# Changing a minibinder against a GNAT family acetyltransferase

The target is a GNAT family acetyltransferase: MLETPRLILRQWEAKDRAPFAALNADSDVMRFFPAPLQKAESDNLVDRFSEGIAARGWGFWAVELKETHQFVGCVGLHPQPDKFHFSPCTEIGWRLAKAYWHQGVALEAAEACLTFAFEELALSEVVSFTSVLNTPSEKLMIRLGMNKAEEFVHPALPSAHRLAQHVLYRLCR

The starting minibinder, and first parent sequence, is: QLDTGGFRIEIVRRDDVYKVYMYLRDEESDEWLEMGSFEVKADDSEATLEEAREEAREEFLDYLEQ

Computed backbone of the complex, before any changes:
Amino acid sequence: MLETPRLILRQWEAKDRAPFAALNADSDVMRFFPAPLQKAESDNLVDRFSEGIAARGWGFWAVELKETHQFVGCVGLHPQPDKFHFSPCTEIGWRLAKAYWHQGVALEAAEACLTFAFEELALSEVVSFTSVLNTPSEKLMIRLGMNKAEEFVHPALPSAHRLAQHVLYRLCR
Amino acid sequence: QLDTGGFRIEIVRRDDVYKVYMYLRDEESDEWLEMGSFEVKADDSEATLEEAREEAREEFLDYLEQ
């Protein structure tokens, strides 16, 4: 569990499934994926994130707003052992419900995750990557102090696909 | 195969391997995008086929969590 002035980053609970499914079905939230998710797909992600946190003590956390106890989205760290030419690495990522955009929530949560990664996990580096079209996420990477490293074609997508080109950012300890 | 609308698995036996093809639904084009493929040693057991399907499902979920 991580805590910030406004947020709790915690283990997933059954009550998180419905609001997480809602954000994963939102076409604006999911515009940089080939399709929004169906409920079964979203629930499978909750199970994976929950199991990862149980096994490691860290992962993609459920983010809760302290004041209202409302689910905000997910922010966290994920091991990337072997899928990319830059693997192995530890990735930081975020996905928030639209209601919480533009309020500094992702920045606040991500900064706490980076502190945890460098201080508690003693990592030497954290990476983040996204579609080159995802300008809002790229701007957040820059605000976190990360540096652009390269562009690459995502291995899960055909190279000609509109979402195939990605950008990689790195932050060293 | 996952019981979802966004992922498709096709398994073909070629000699002593199963070739496992994975596809993602692209809502914008209404097409299935080839996500990639991998091979596993084939035998006559249903357990090997189910393990191959589970590995493919893990690849799909790995992509979705990014």
């Amino acid at each position: 569990m991580l805590e910030t002035p406004r947020l709790i980053l915690r283990q997933w609970e059954a009550k998180d499934r419905a609001p997480f499914a809602a954000l994963n079905a939102d076409s604006d939230v999911m515009r940089f994926f080939p399709a929004p998710l169906q409920k079964a797909e979203s629930d499978n992600l909750v199970d994976r994130f929950s199991e990862g946190i149980a096994a490691r003590g860290w992962g993609f956390w459920a983010v809760e707003l302290k004041e209202t106890h409302q689910f905000v989205g997910c922010v966290g760290l994920h091991p990337q052992p072997d899928k990319f030419h830059f693997s192995p690495c530890t990735e930081i990522g975020w996905r928030l419900a639209k209601a919480y955009w533009h309020q500094g929530v992702a920045l606040e949560a991500a900064e706490a995750c980076l502190t945890f990664a460098f201080e508690e996990l003693a990592l030497s580096e954290v990476v983040s990557f996204t579609s080159v079209l995802n300008t809002p996420s790229e701007k957040l990477m820059i605000r976190l102090g990360m540096n652009k490293a390269e562009e690459f074609v995502h291995p899960a997508l055909p190279s000609a696909h509109r979402l195939a080109q990605h950008v990689l950012y790195r932050l060293c300890r | 195969q996952l019981d979802t609308g966004g992922f498709r698995i096709e398994i073909v036996r070629r000699d002593d391997v199963y070739k496992v093809y994975m596809y993602l639904r692209d809502e914008e084009s209404d097409e299935w995008l080839e996500m990639g493929s991998f091979e596993v040693k084939a035998d006559d057991s249903e357990a090997t086929l189910e393990e191959a399907r589970e590995e493919a499902r893990e690849e799909f979920l790995d992509y979705l969590e990014q």

All structures and binding outcomes here are predictions, with no laboratory measurement behind them.

## The helix and the loops

Problem: The first trial makes D3E in a binder loop and D62R in the helix. Asp3 only grazes target Ala40, while Asp62 forms a salt bridge with target Arg48. What happens?

Solution: The modelled interaction gets weaker, so the parent sequence stays. Glu3 finds no steady partner. Arg62 rests against target Lys83, and its positive charge near both that lysine and target Arg48 probably replaces attraction with repulsion.

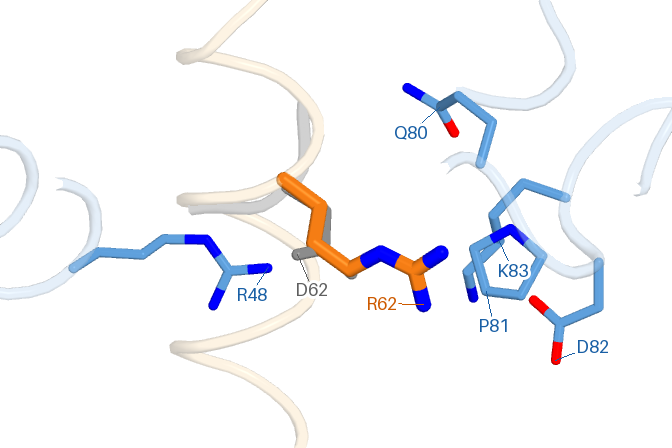
D62R near target Arg48 and Lys83, with the old side chain gray, the new one orange and target residues blue. Each close-up shows one of several predicted models, with close polar atoms joined by dashes; the discussion ignores those that don't recur across predictions.

Problem: Loop residue Glu27 touches target Ala35 and hydrogen-bonds, backbone to backbone, with target Pro34. Helix residue Leu64 lies against target Leu37 and Leu45, its backbone bonding to target Arg95. How do E27K and L64Q fare?

Solution: They bring a large predicted loss and are dropped. No reliable bound arrangement emerges. A polar amide may suit the target's leucines poorly, though this trial alone cannot separate the changes.

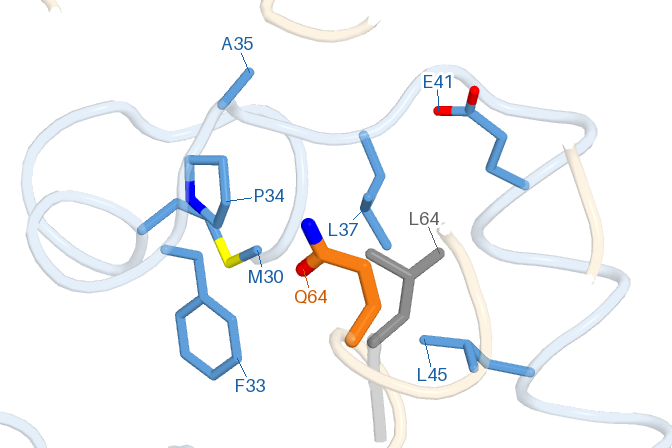
L64Q among target Phe33, Leu37 and Leu45.

Problem: L64M alters the same leucine, while E28D shortens a binder loop residue that forms a salt bridge with target Arg162. What follows?

Solution: Predicted affinity is about the same, and neither change is kept. Met64 touches target Phe33, Pro34 and Leu37 and retains the backbone bond. Asp28 still touches target Arg162 but loses the salt bridge. Both changes may be tolerated, or their effects may cancel.

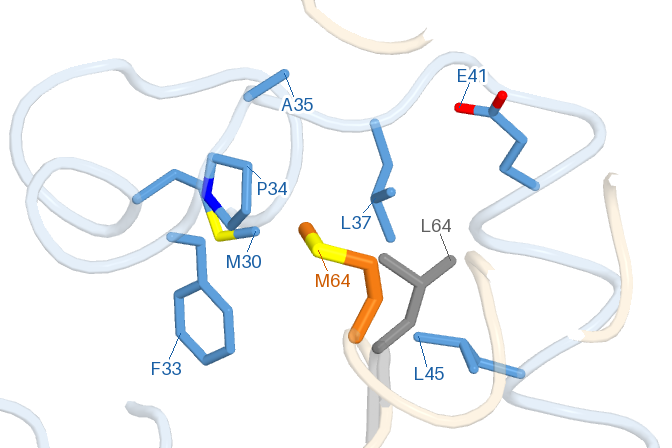
L64M beside target Phe33, Pro34 and Leu37.

## The strands and their neighbours

Problem: Binder Thr4, in a loop, hydrogen-bonds to target Glu41, and Asp26, on the second strand, to target His161. What do T4F and D26M do?

Solution: They are expected to reduce affinity sharply and are discarded. The binder cannot be placed with confidence. Neither hydrophobic replacement is suited to the original hydrogen bond, which may explain the result.

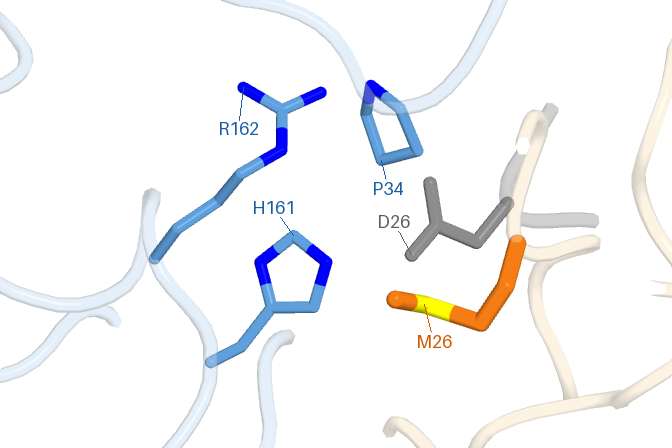
D26M, laid onto the parent's pose, near target His161 and Arg162.

Problem: D26W again replaces the partner of target His161. M35R replaces a third-strand methionine resting on target Ala156. What is the effect?

Solution: The variant is predicted to bind far more weakly, and the parent stands. Its placement is too uncertain to assign contacts. Bulk at a polar site or charge against a small nonpolar surface could be responsible.

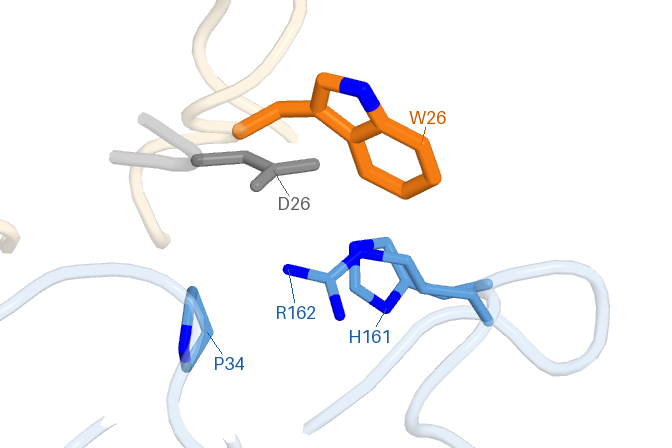
D26W, overlaid on the parent's pose, with target Pro34, His161 and Arg162.

## Along the helix

Problem: M35V shortens the side chain touching target Ala156, and D62W replaces the acid paired with target Arg48. How does this trial turn out?

Solution: The pair is predicted to be very damaging and is not retained. No dependable complex emerges, so reasons are tentative: valine may lack methionine's reach, and tryptophan cannot form a salt bridge.

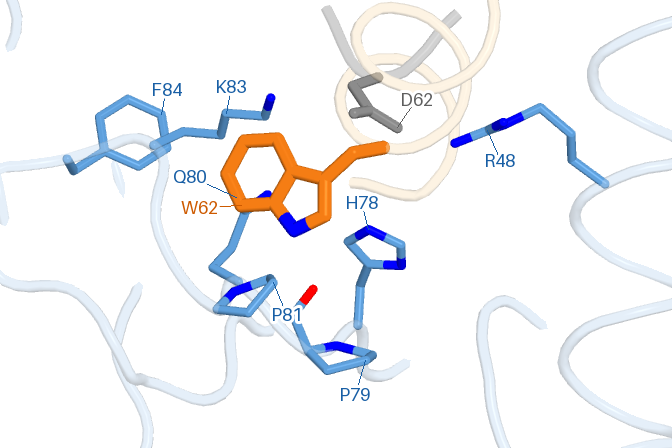
D62W, laid onto the parent's pose, near target Arg48, His78 and Lys83.

Problem: Binder Glu27 still meets target Pro34 and Ala35, and Leu64 still meets target Leu37, Leu45 and Arg95. What if E27K is combined with L64M?

Solution: This variant is predicted to bind more tightly and becomes the parent sequence. Lys27 keeps the same contacts, including a backbone bond that needs no particular charge. Met64 lies against target Phe33 and Leu37 and still bonds to target Arg95, while binder Leu61 gains target Leu45.

Only position 64 differs from the E27K and L64Q variant, so methionine is favored over glutamine, probably because its flexible, nonpolar chain fits this hydrophobic patch. The gain over the parent belongs to the pair.

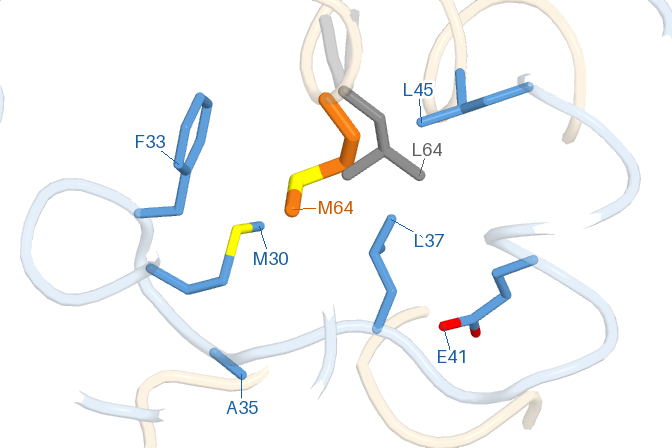
L64M with target Phe33, Leu37 and Leu45.

Problem: Binder Asp3 now has no steady target contact, while helix residue Glu58 forms a salt bridge with target Arg48. What comes of D3N and E58N?

Solution: The result is a predicted gain, and both changes join the parent. Asn3 remains unengaged, Asn58 hydrogen-bonds to target Arg48, and binder Gly6 gains a backbone bond to target Glu41. Trading a salt bridge for a neutral bond does not readily explain the improvement.

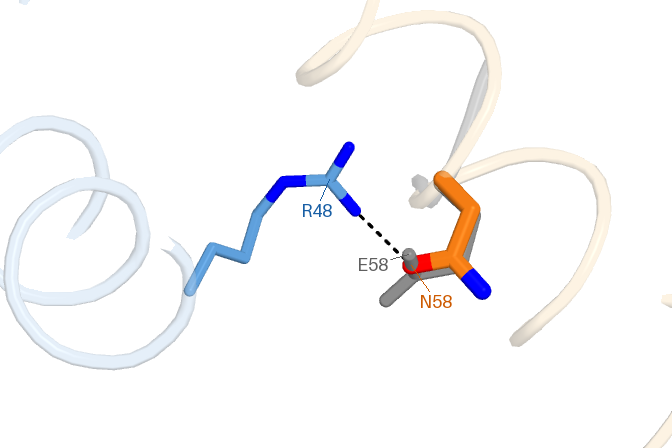
E58N beside target Arg48.

## The C-terminus

Problem: Binder Asp62 now pairs with target Arg48 and Lys83. The terminal Gln66 touches target Phe129 and hydrogen-bonds to target His154. How do D62Y and Q66W perform?

Solution: The modelled interaction gets much weaker, and both are dropped. Tyr62 meets target His78, Gln80, Pro81 and Lys83, while Trp66 moves to a site including target Leu45, Phe49 and Phe60. The new packing apparently cannot repay the lost polar contacts.

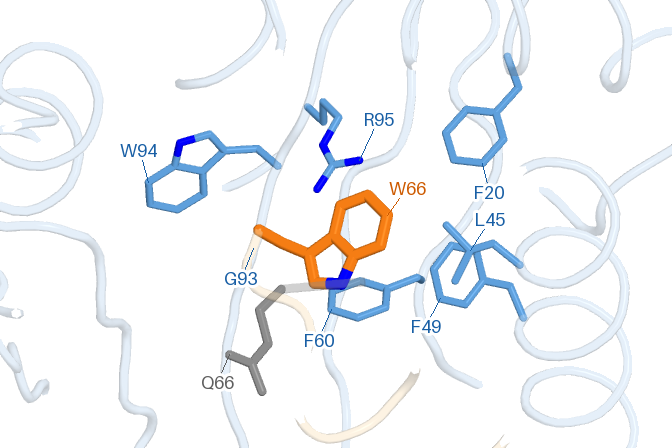
Q66W among target Leu45, Phe49, Phe60 and Arg95.

Problem: Q66W again replaces the partner of target Phe129 and His154, now with E28S at the salt bridge to target Arg162. What results?

Solution: A large predicted loss leaves the parent in place. Ser28 only brushes target Pro34 and Arg162, and Trp66 lies against target Phe60, Gly93 and Trp94. Both tryptophan variants abandon glutamine's contacts, suggesting a shared cause, although neither isolates it.

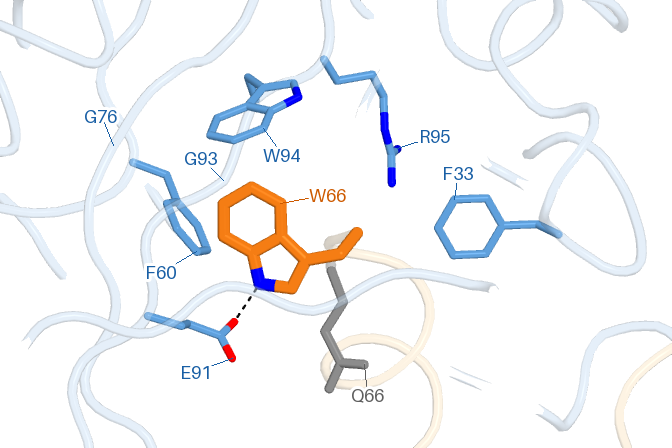
Q66W near target Phe60, Gly93 and Trp94.

## Around target Pro34 and Lys83

Problem: Binder Asp26 contacts target His161 and Arg162, and third-strand Leu33 nestles against target Pro34, Pro158 and His161. What do D26E and L33K do?

Solution: They are expected to reduce affinity greatly and are set aside. Glu26 keeps a salt bridge to target Arg162 but loses the histidine, Lys33 has no steady contact, and binder Lys27 loses its backbone bond. Lysine is probably a poor match for the nonpolar proline rings.

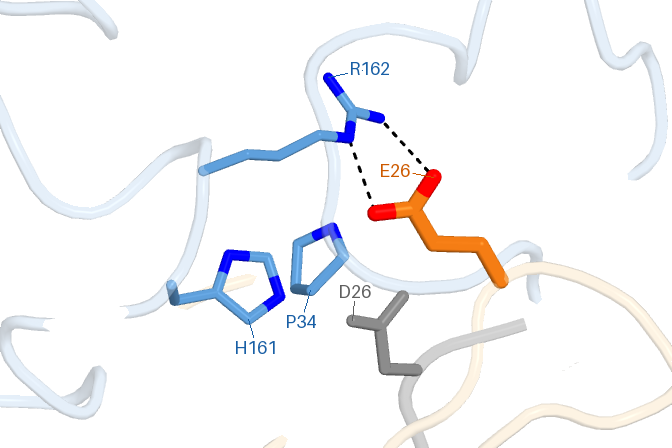
D26E near target Pro34, His161 and Arg162.

Problem: Helix residue Tyr63 fits against target Phe33, Pro34, His154, Ala156 and Leu157, while its neighbour Asp62 pairs with target Arg48 and Lys83. What follows from D62S and Y63Q?

Solution: The variant is predicted to bind much more weakly and is not kept. Ser62 offers a hydrogen bond to target Lys83 in place of the salt bridges, and Gln63 merely skims the surface. Glutamine likely cannot fill the space of an aromatic ring.

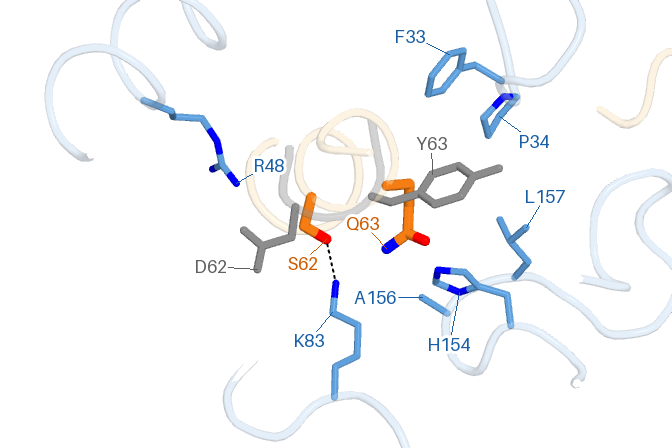
Y63Q and D62S with target Phe33, Arg48, Lys83 and His154.

Problem: Binder loop residue Gly5 grazes target Gln38 and Glu41, and helix residue Glu59 forms a salt bridge with target Lys83. How do G5S and E59L fare?

Solution: The modelled interaction weakens, so the parent remains. Ser5 makes only glancing contacts and Leu59 no steady ones, while binder Gly6 and Lys27 lose their backbone bonds to the target. Either the missing charge or a less flexible loop could account for this.

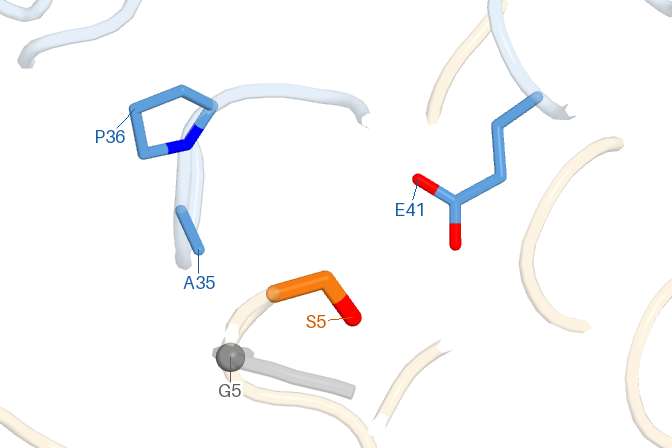
G5S, with the old binder laid onto the new pose, near target Ala35, Pro36 and Glu41.

Problem: Second-strand Leu24 lightly touches target Pro34, Ala156 and Leu157, while binder Gln66 meets target Phe129 and His154. What happens with L24E and Q66Y?

Solution: The pair is predicted to be severely damaging and is dropped. No trustworthy placement is found. Charge beside a nonpolar patch may be costly, as may another aromatic ring at the terminus.

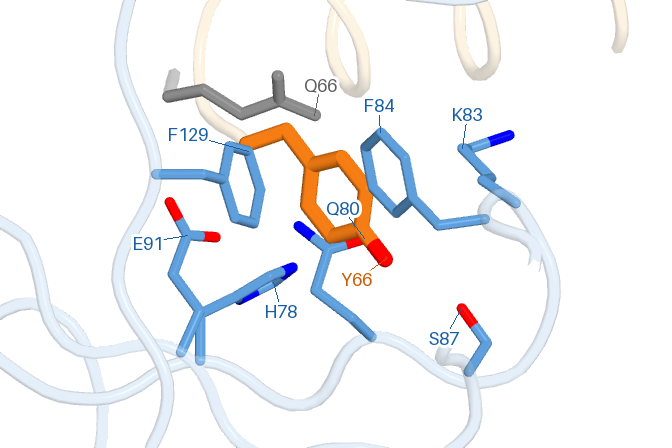
Q66Y, overlaid on the parent's pose, near target Phe84, Glu91 and Phe129.

## The target helix and flanking loops

Problem: On the binder helix, Leu61 touches target Asn44, Leu45 and Arg48. Binder Glu65 forms a salt bridge with target Arg48, hydrogen-bonds to target His78 and touches target Phe49. What do L61Y and E65A do?

Solution: They are expected to enhance affinity, and both enter the parent sequence. Tyr61 keeps leucine's partners and adds target Glu41, while Ala65 retains only target Phe49. Target Arg48 gains a salt bridge with binder Glu54 and loses the one with binder Asp62. Broader coverage by the ring may outweigh the lost polar contacts, but neither change is tested alone.

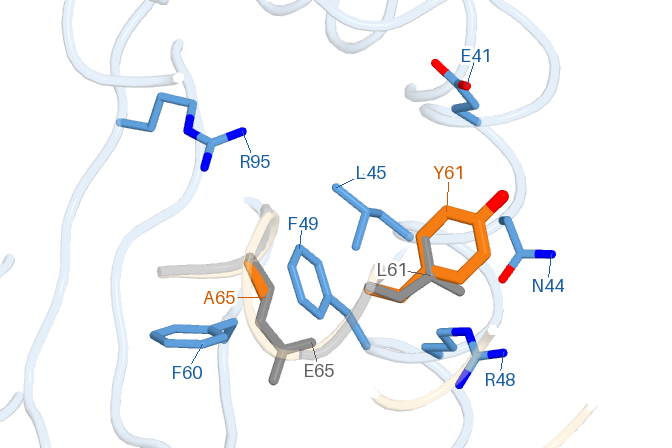
L61Y and E65A with target Glu41, Asn44, Leu45, Arg48 and Phe49.

Problem: Binder Thr4 rests on target Glu41, and Glu28 lies against target Arg162 in a salt bridge. What is the effect of T4S and E28D?

Solution: The pair is predicted to be tolerated, with little difference, and the parent stays. Ser4 adds a hydrogen bond to target Glu41, while Asp28 keeps the salt bridge but loses the packing. Preserving the hydroxyl and the charge seems sufficient.

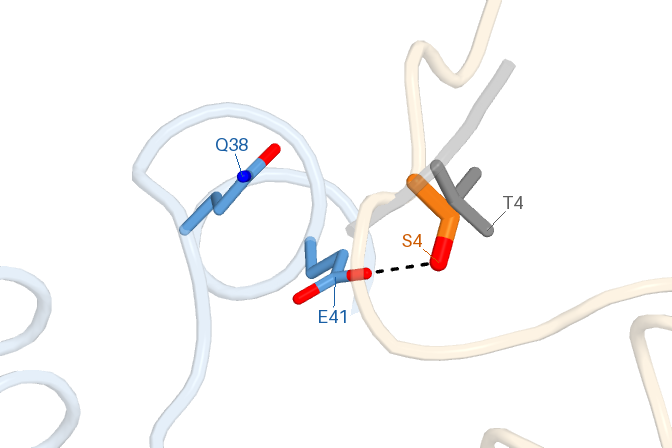
T4S beside target Gln38 and Glu41.

Problem: Binder Asp26 hydrogen-bonds to target His161, and Tyr63 sits against target Phe33, Pro34, His154 and Ala156. What comes of D26N and Y63N?

Solution: The predicted loss is large, and neither is kept. The bound arrangement is uncertain. Losing the aromatic ring is a plausible cause, as with Y63Q, though neutralizing Asp26 may contribute.

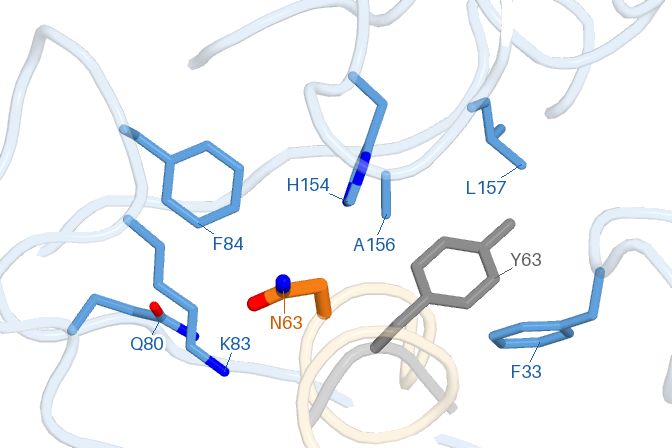
Y63N near target Phe33, His154 and Ala156.

## The whole interface

The best design carries D3N, E27K, E58N, L61Y, L64M and E65A. It has a confidently modelled interface and is predicted to bind far more tightly than the start.

Its sequence is: QLNTGGFRIEIVRRDDVYKVYMYLRDKESDEWLEMGSFEVKADDSEATLEEAREEARNEFYDYMAQ

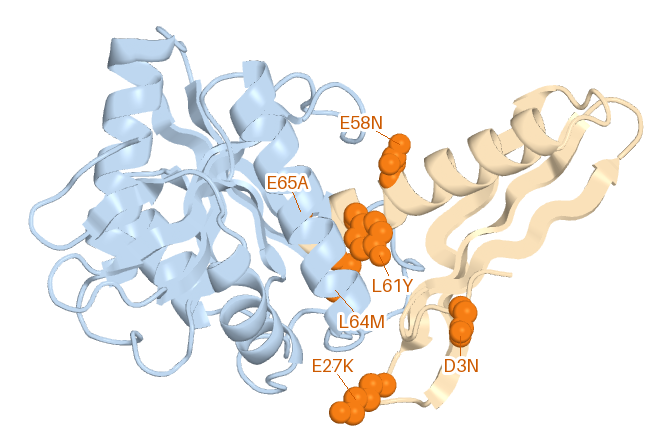
The final complex, with the target pale blue, the binder pale orange and side chains that differ from the start as orange spheres.

The predictions favor a binder helix with an aromatic and nonpolar face: Tyr61 along the target helix, Tyr63 against target Phe33 and Pro34, Met64 against target Phe33 and Leu37, and Ala65 on target Phe49. Nearby, binder Leu33 and Met35 cover target prolines and Ala156.

Around this core, they favor matched polar groups: binder Glu54 and Asn58 for target Arg48, Glu59 for target Lys83, Asp26 for target His161, an acid at position 28 for target Arg162, and Gln66 for target His154. Either threonine or serine at position 4 suits target Glu41.

Because changes come in pairs, most individual preferences remain inferences. With that caution, the predictions argue against small polar residues at binder position 63, glutamine at 64, aromatics at 66, charges at 24, 33 or 35, and replacing Asp26 or Asp62.